# Minibinder variants against a HigA family antidote protein

The target is a bacterial addiction module antidote protein of the HigA family.

Target sequence: MARKSEYPVTRNPKVAPTHPGEILREDVLPALGLSVQETARALRVSRQTLHRILAGTMGVSPEMAVRLGKFCGNGPGLWLRMQGVHDLWHAEQRMRDEVKHIPTRAA

Starting binder sequence: MSIVERVKEKIEKGEDVETELVEVQIDVPKRLGEIKKLYKLLKENMEKVKKNPSQFFAYILFKHLLRKYGGL

Computed backbone of the complex, before any changes:
Amino acid sequence: MARKSEYPVTRNPKVAPTHPGEILREDVLPALGLSVQETARALRVSRQTLHRILAGTMGVSPEMAVRLGKFCGNGPGLWLRMQGVHDLWHAEQRMRDEVKHIPTRAA
Amino acid sequence: MSIVERVKEKIEKGEDVETELVEVQIDVPKRLGEIKKLYKLLKENMEKVKKNPSQFFAYILFKHLLRKYGGL
Repeated sequence: MARKSEYPVTRNPKVAPTHPGEILREDVLPALGLSVQETARALRVSRQTLHRILAGTMGVSPEMAVRLGKFCGNGPGLWLRMQGVHDLWHAEQRMRDEVKHIPTRAA
Repeated sequence: MSIVERVKEKIEKGEDVETELVEVQIDVPKRLGEIKKLYKLLKENMEKVKKNPSQFFAYILFKHLLRKYGGL
């Protein structure tokens, strides 16, 4: 019997998953009326680090997921999962041809 | 229980919805129908939702996802 858990990571949604920085930049900060400076101060990170996350050029680390989870009040799991789903999708696109050469071990 | 029914109960009880948010992120295109229902549910209960950071973030997230994937 398969283990009960939250849903497994989806291997191939048809649209690229949201980078966590995208929702922060486009929705969270505007809804809260916060500047990048105010947010970086509250998260206790540099403005450069926050700019990179908002731009999608830096991923949300587990430490940053903890900071964001506390800041937004929704816990670290969503932030880390969102980053993981985003990264997995992009890796799968990059590796589409390579994966064809990796065997699946039969039970 | 459906994810919509679980969130409805959690809104009434003032409980966090982090598990449901993670669940939705697994395959957003497949769940767009449920996301639309969840967005409307959160919006209709905004007085309670605003008081719970997890629920308010769910509202923000589902609005974002509908804009990105639902053609809004």

All structures and binding outcomes described here are computed predictions, not measurements.

## Round 1: Phe57Glu/Arg67Asn

Both mutations lie in binder helix 4, where Phe57 rests against target Val28, Asn74, Leu78 and Trp79, and Arg67 forms a salt bridge with target Asp27. The variant is inferior by the score, so the starting design remains the incumbent. No reliable pose emerges. Placing a charge in a largely hydrophobic pocket is a likely cause, but its effect cannot be separated from that of removing the arginine.

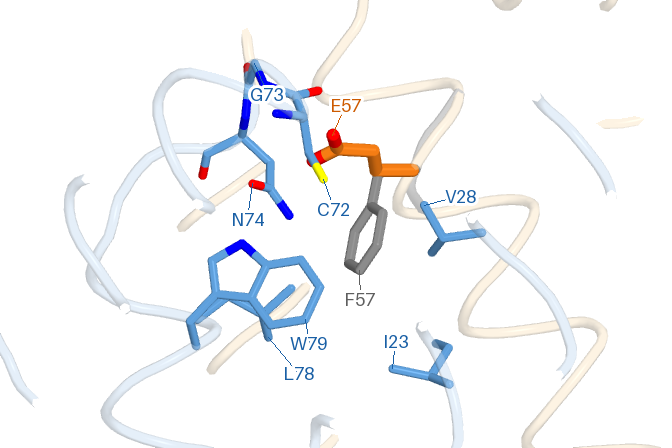
Phe57Glu overlaid on the earlier pose, with the old side chain gray, the new one orange and target residues including Val28, Leu78 and Trp79 blue. Throughout, dashed lines are the polar contacts of just the one model drawn; some don't hold up in repeat predictions, and the text doesn't count them.

## Round 2: Arg31Val/Ile60Val

Binder Arg31, in helix 3, has no lasting target contact, while Ile60, in helix 4, touches target Ile23 and Asp27. The score is essentially unchanged, and the incumbent stays. Binder Val31 likewise makes no stable contact, and the shorter Val60 reaches only target Asp27, suggesting that contact between this position and target Ile23 is dispensable.

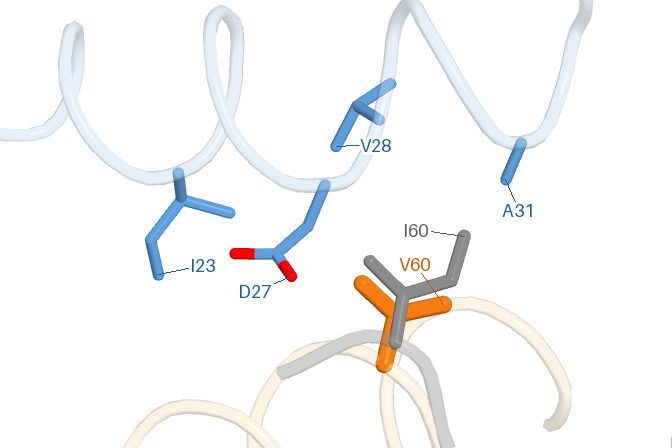
Ile60Val beside target Ile23, Asp27, Val28 and Ala31.

## Round 3: Pro53Phe

Pro53, in binder helix 4, lies against target Gly73. Phenylalanine here proves inferior by the score and is discarded. The binder cannot be placed with confidence, so contacts offer no explanation. A bulky ring may fit poorly so close to the target backbone.

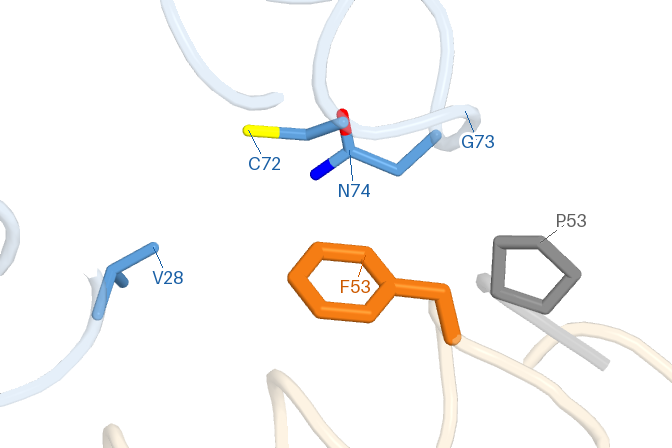
Pro53Phe near target Cys72, Gly73 and Asn74.

## Round 4: Leu61Ile

Leu61, in binder helix 4, contacts target Ile23 and Leu78. The variant scores about level with the incumbent, which is retained. Ile61 keeps target Ile23 and exchanges Leu78 for Met82, while binder His64 and Lys68 lose hydrogen bonds to target Thr18 and Ala16, respectively. A similarly sized hydrophobic residue appears acceptable, perhaps helped by new contacts elsewhere.

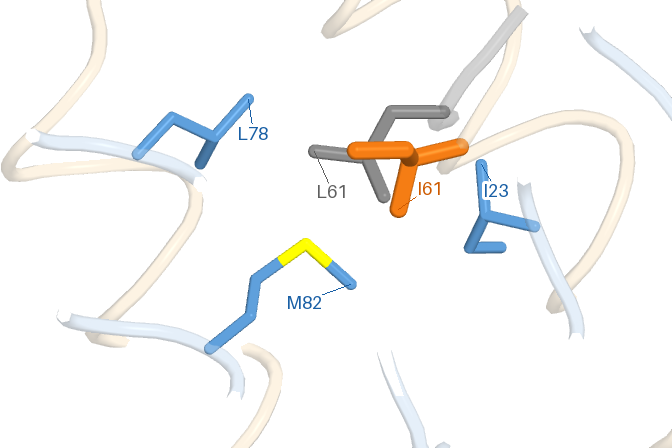
Leu61Ile with target Ile23, Leu78 and Met82.

## Round 5: Leu21Gln

In binder helix 2, Leu21 leans on target Leu78. The mutant is superior by the score and becomes the incumbent. Gln21 preserves that contact and adds a hydrogen bond to target Asn74. Glutamine probably suits this boundary because its methylene groups can meet the leucine while its amide reaches a polar partner.

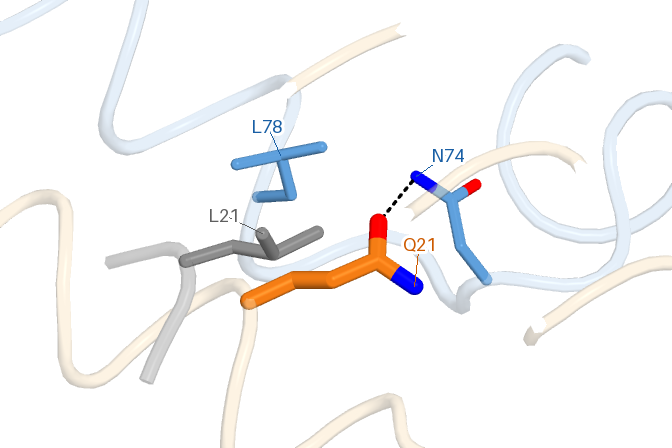
Leu21Gln alongside target Asn74 and Leu78.

## Round 6: Val22Glu

The neighboring binder residue, Val22, touches target Gly77, Leu78 and Arg81. With glutamate here, the design is far superior by the score, and the mutation is carried forward. Binder Glu22 still meets target Gly77 and Leu78 and now forms a salt bridge with Arg81. Charge complementarity, which valine cannot supply, is the likely benefit.

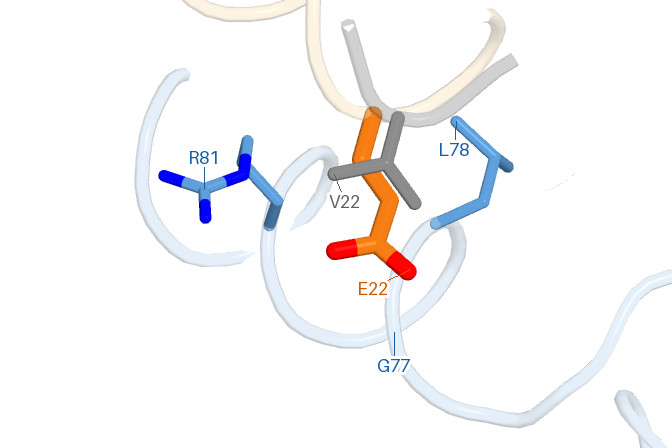
Val22Glu next to target Gly77, Leu78 and Arg81.

## Round 7: Asp27Glu/Leu61Ala

Binder Asp27 sits in a loop without a persistent target partner, and binder Leu61 contacts target Ile23 and Leu78. By the score the pair is far inferior, and neither mutation is kept. Glu27 only grazes target Ser5, and Ala61 scarcely reaches target Ile23. Since isoleucine is tolerated at position 61, lost hydrophobic bulk is a plausible cause, although the loop mutation may contribute.

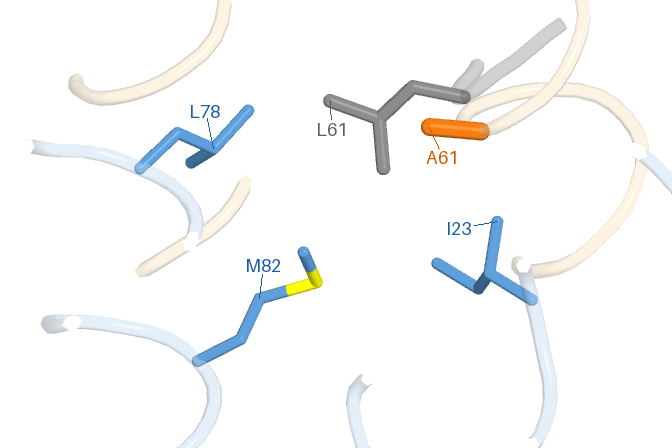
Leu61Ala with target Ile23, Leu78 and Met82.

## Round 8: Tyr69Leu

Tyr69, near the end of binder helix 4, rests on target Val15. The replacement is far inferior by the score and is dropped. Leu69 still touches that valine, but the pose moves: binder Gln21 loses its hydrogen bond to target Asn74, and binder Gln25 leaves target Leu78 and Arg81. Tyrosine may therefore help orient the whole binder.

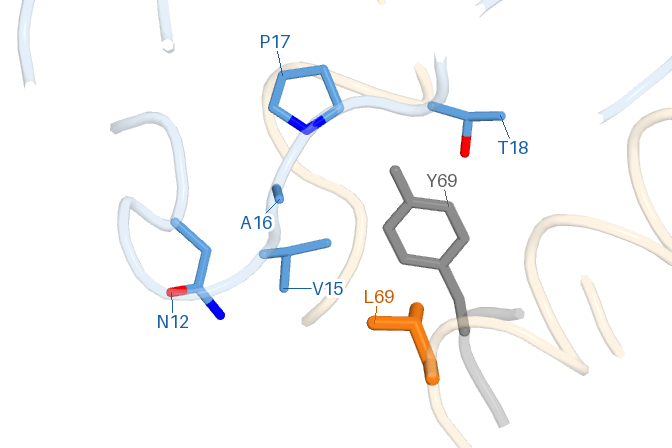
Tyr69Leu near target Asn12, Val15 and Ala16.

## Round 9: Glu18Asn/Ile60Leu

Glu18, in binder helix 2, contacts target Asn74, and binder Ile60 now contacts only target Asp27. Superior by the score, the double mutant takes over as incumbent. Asn18 adds a hydrogen bond to the backbone of target Asn74, and Leu60 spreads across target Asp27, Val28 and Ala31. Either mutation could account for the gain, which comes despite loss of the salt bridge between binder Glu22 and target Arg81.

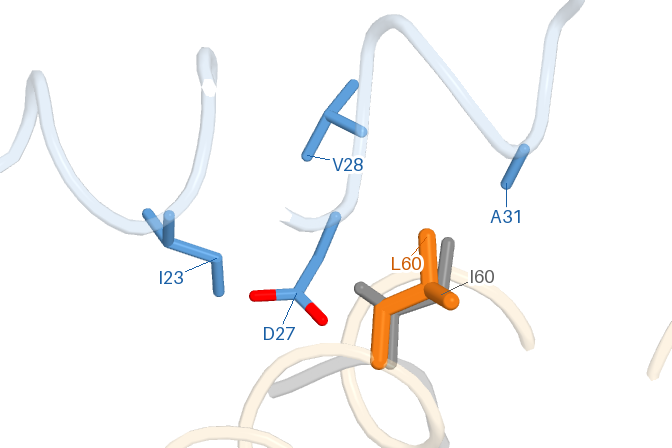
Ile60Leu beside target Asp27, Val28 and Ala31.

## Round 10: Ile26Lys

Ile26, in binder helix 2, lies against target Arg81. Lysine is inferior by the score, so isoleucine stays. Lys26 still touches that arginine and binder Glu22 regains its salt bridge, but binder Gln21 loses its hydrogen bond and Gln25 parts from target Arg81. Adjacent positive charges may unsettle this region.

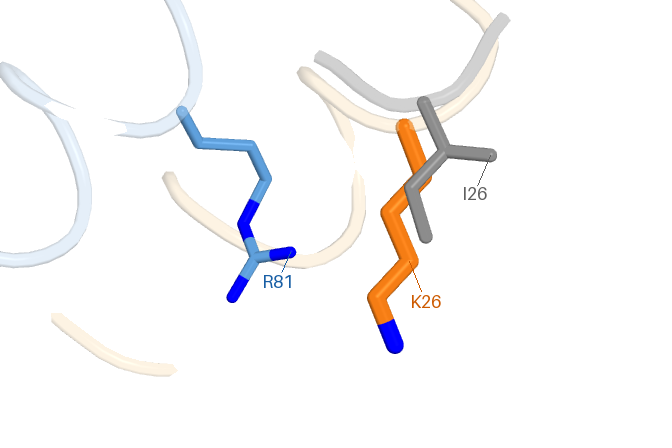
Ile26Lys next to target Arg81.

## Round 11: Phe57Tyr/His64Asn

Binder Phe57 is surrounded by target Ile23, Val28, Cys72, Asn74, Leu78 and Trp79. Further along helix 4, His64 hydrogen-bonds to target Thr18 and Asp27 and touches target Glu22 and Ile23. The result is far inferior by the score, and the incumbent stands. No dependable pose is obtained. The pocket may not accommodate a hydroxyl, or asparagine may be too short to bridge histidine's partners.

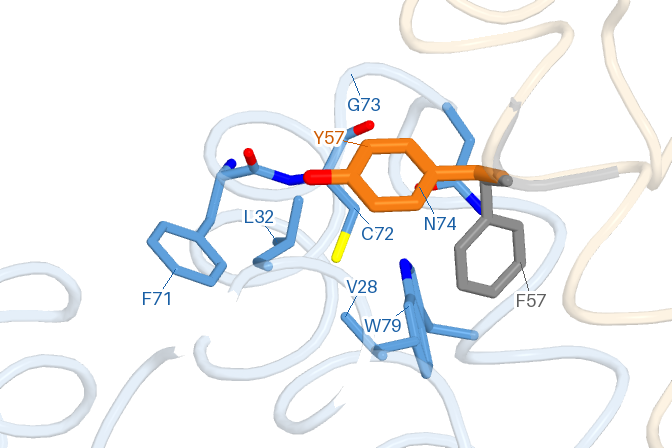
Phe57Tyr overlaid on the earlier pose, among target Val28, Leu32, Cys72 and Trp79.

## Round 12: Gln25Leu

Gln25, in binder helix 2, meets target Leu78, Arg81 and Met82. The score hardly moves, and glutamine is retained. Leu25 has the same partners, suggesting that packing matters more here than the amide. Elsewhere in the binder, Glu22 recovers its salt bridge while Gln21 loses its hydrogen bond.

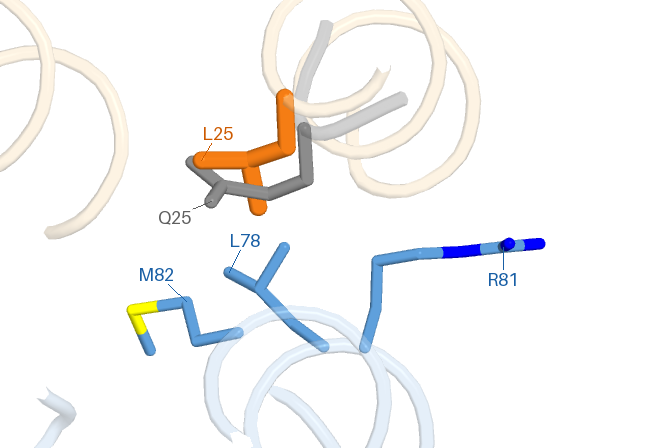
Gln25Leu with target Leu78, Arg81 and Met82.

## Round 13: Arg67Lys

Binder Arg67 forms salt bridges with target Glu26 and Asp27. The lysine variant is comparable by the score and is not adopted. Lys67 only brushes target Glu26, so the bridges may contribute little, or a nearby positive charge may suffice.

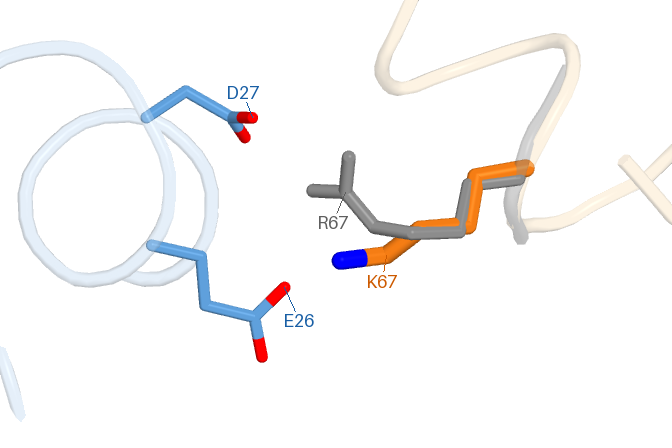
Arg67Lys near target Glu26 and Asp27.

## Round 14: Gln25Tyr/Leu41Val

Binder Gln25 touches target Leu78, Arg81 and Met82, whereas Leu41, in helix 3, has no consistent target contact. Neither superior nor inferior by the score, the variant leaves the incumbent in place. Tyr25 keeps those partners and adds target Val85, and Val41 gains none. The extra reach brings no evident benefit, unless the second mutation offsets it.

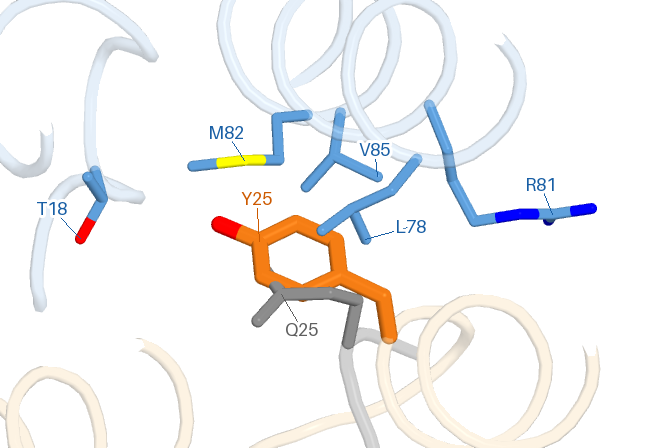
Gln25Tyr alongside target Leu78, Arg81, Met82 and Val85.

## Round 15: Ser54Thr

Ser54, early in binder helix 4, makes only glancing contact with target Cys72 and Gly73. Threonine is far inferior by the score and is rejected. Thr54 sits against target Gly73, and binder Gln21 loses its hydrogen bond. These contacts do not explain so large a drop, since round 12 tolerates loss of that bond. The branched side chain may crowd the target loop or strain the helix.

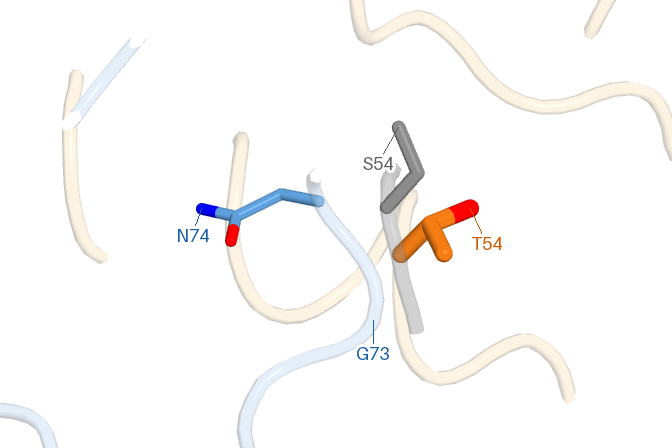
Ser54Thr beside target Gly73 and Asn74.

## Round 16: Leu60Tyr

Binder Leu60 covers target Asp27, Val28 and Ala31. By the score the mutant is far inferior, and leucine remains. Tyr60 loses target Val28, while binder Phe56 and Phe57 lose target Ala31 and Ile23, respectively. With valine, isoleucine and leucine all accommodated here, the ring is probably too large for the helix to settle closely.

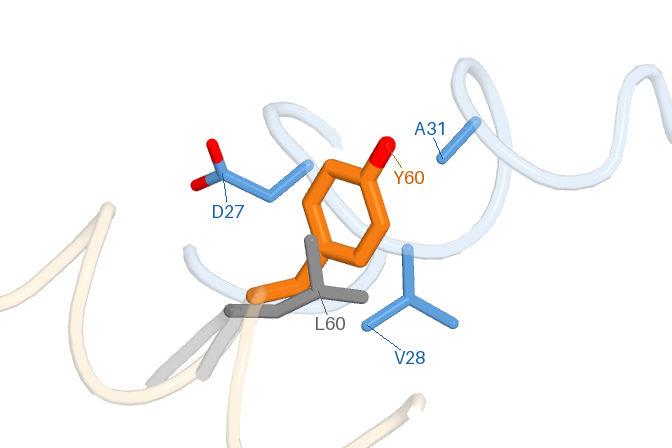
Leu60Tyr with target Asp27, Val28 and Ala31.

## Glu18Asn/Leu21Gln/Val22Glu/Ile60Leu

The best design combines the mutations of rounds 5, 6 and 9. It is far superior to the start by the score, and its interface is predicted with confidence.

Final binder sequence: MSIVERVKEKIEKGEDVNTEQEEVQIDVPKRLGEIKKLYKLLKENMEKVKKNPSQFFAYLLFKHLLRKYGGL

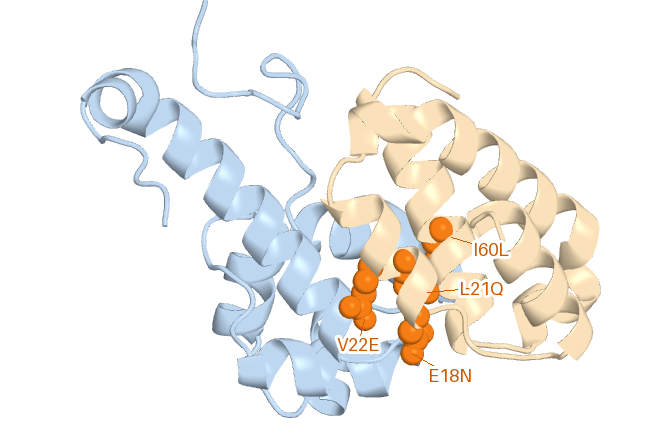
The final complex, with the target pale blue, the binder pale orange and the side chains of Glu18Asn/Leu21Gln/Val22Glu/Ile60Leu as orange spheres.

The predictions favor a closely fitted hydrophobic face on binder helix 4: phenylalanine at 57 in the pocket around target Val28, Leu78 and Trp79, leucine at 60, and leucine or isoleucine at 61. Further along, binder His64 hydrogen-bonds to target Thr18 and Asp27, basic residues at 67 and 68 face target Glu22, Glu26 and Asp27, and tyrosine is preferred to leucine at 69.

On binder helix 2, they favor glutamine at 21 and possibly asparagine at 18 beside target Asn74, with glutamate at 22 near target Arg81. Binder position 25 accepts glutamine, leucine or tyrosine.

They disfavor lysine at binder position 26, phenylalanine at 53, threonine at 54 and tyrosine at 60. Glutamate or tyrosine at 57, alanine at 61 and asparagine at 64 also look unfavorable, although each appears only alongside another mutation.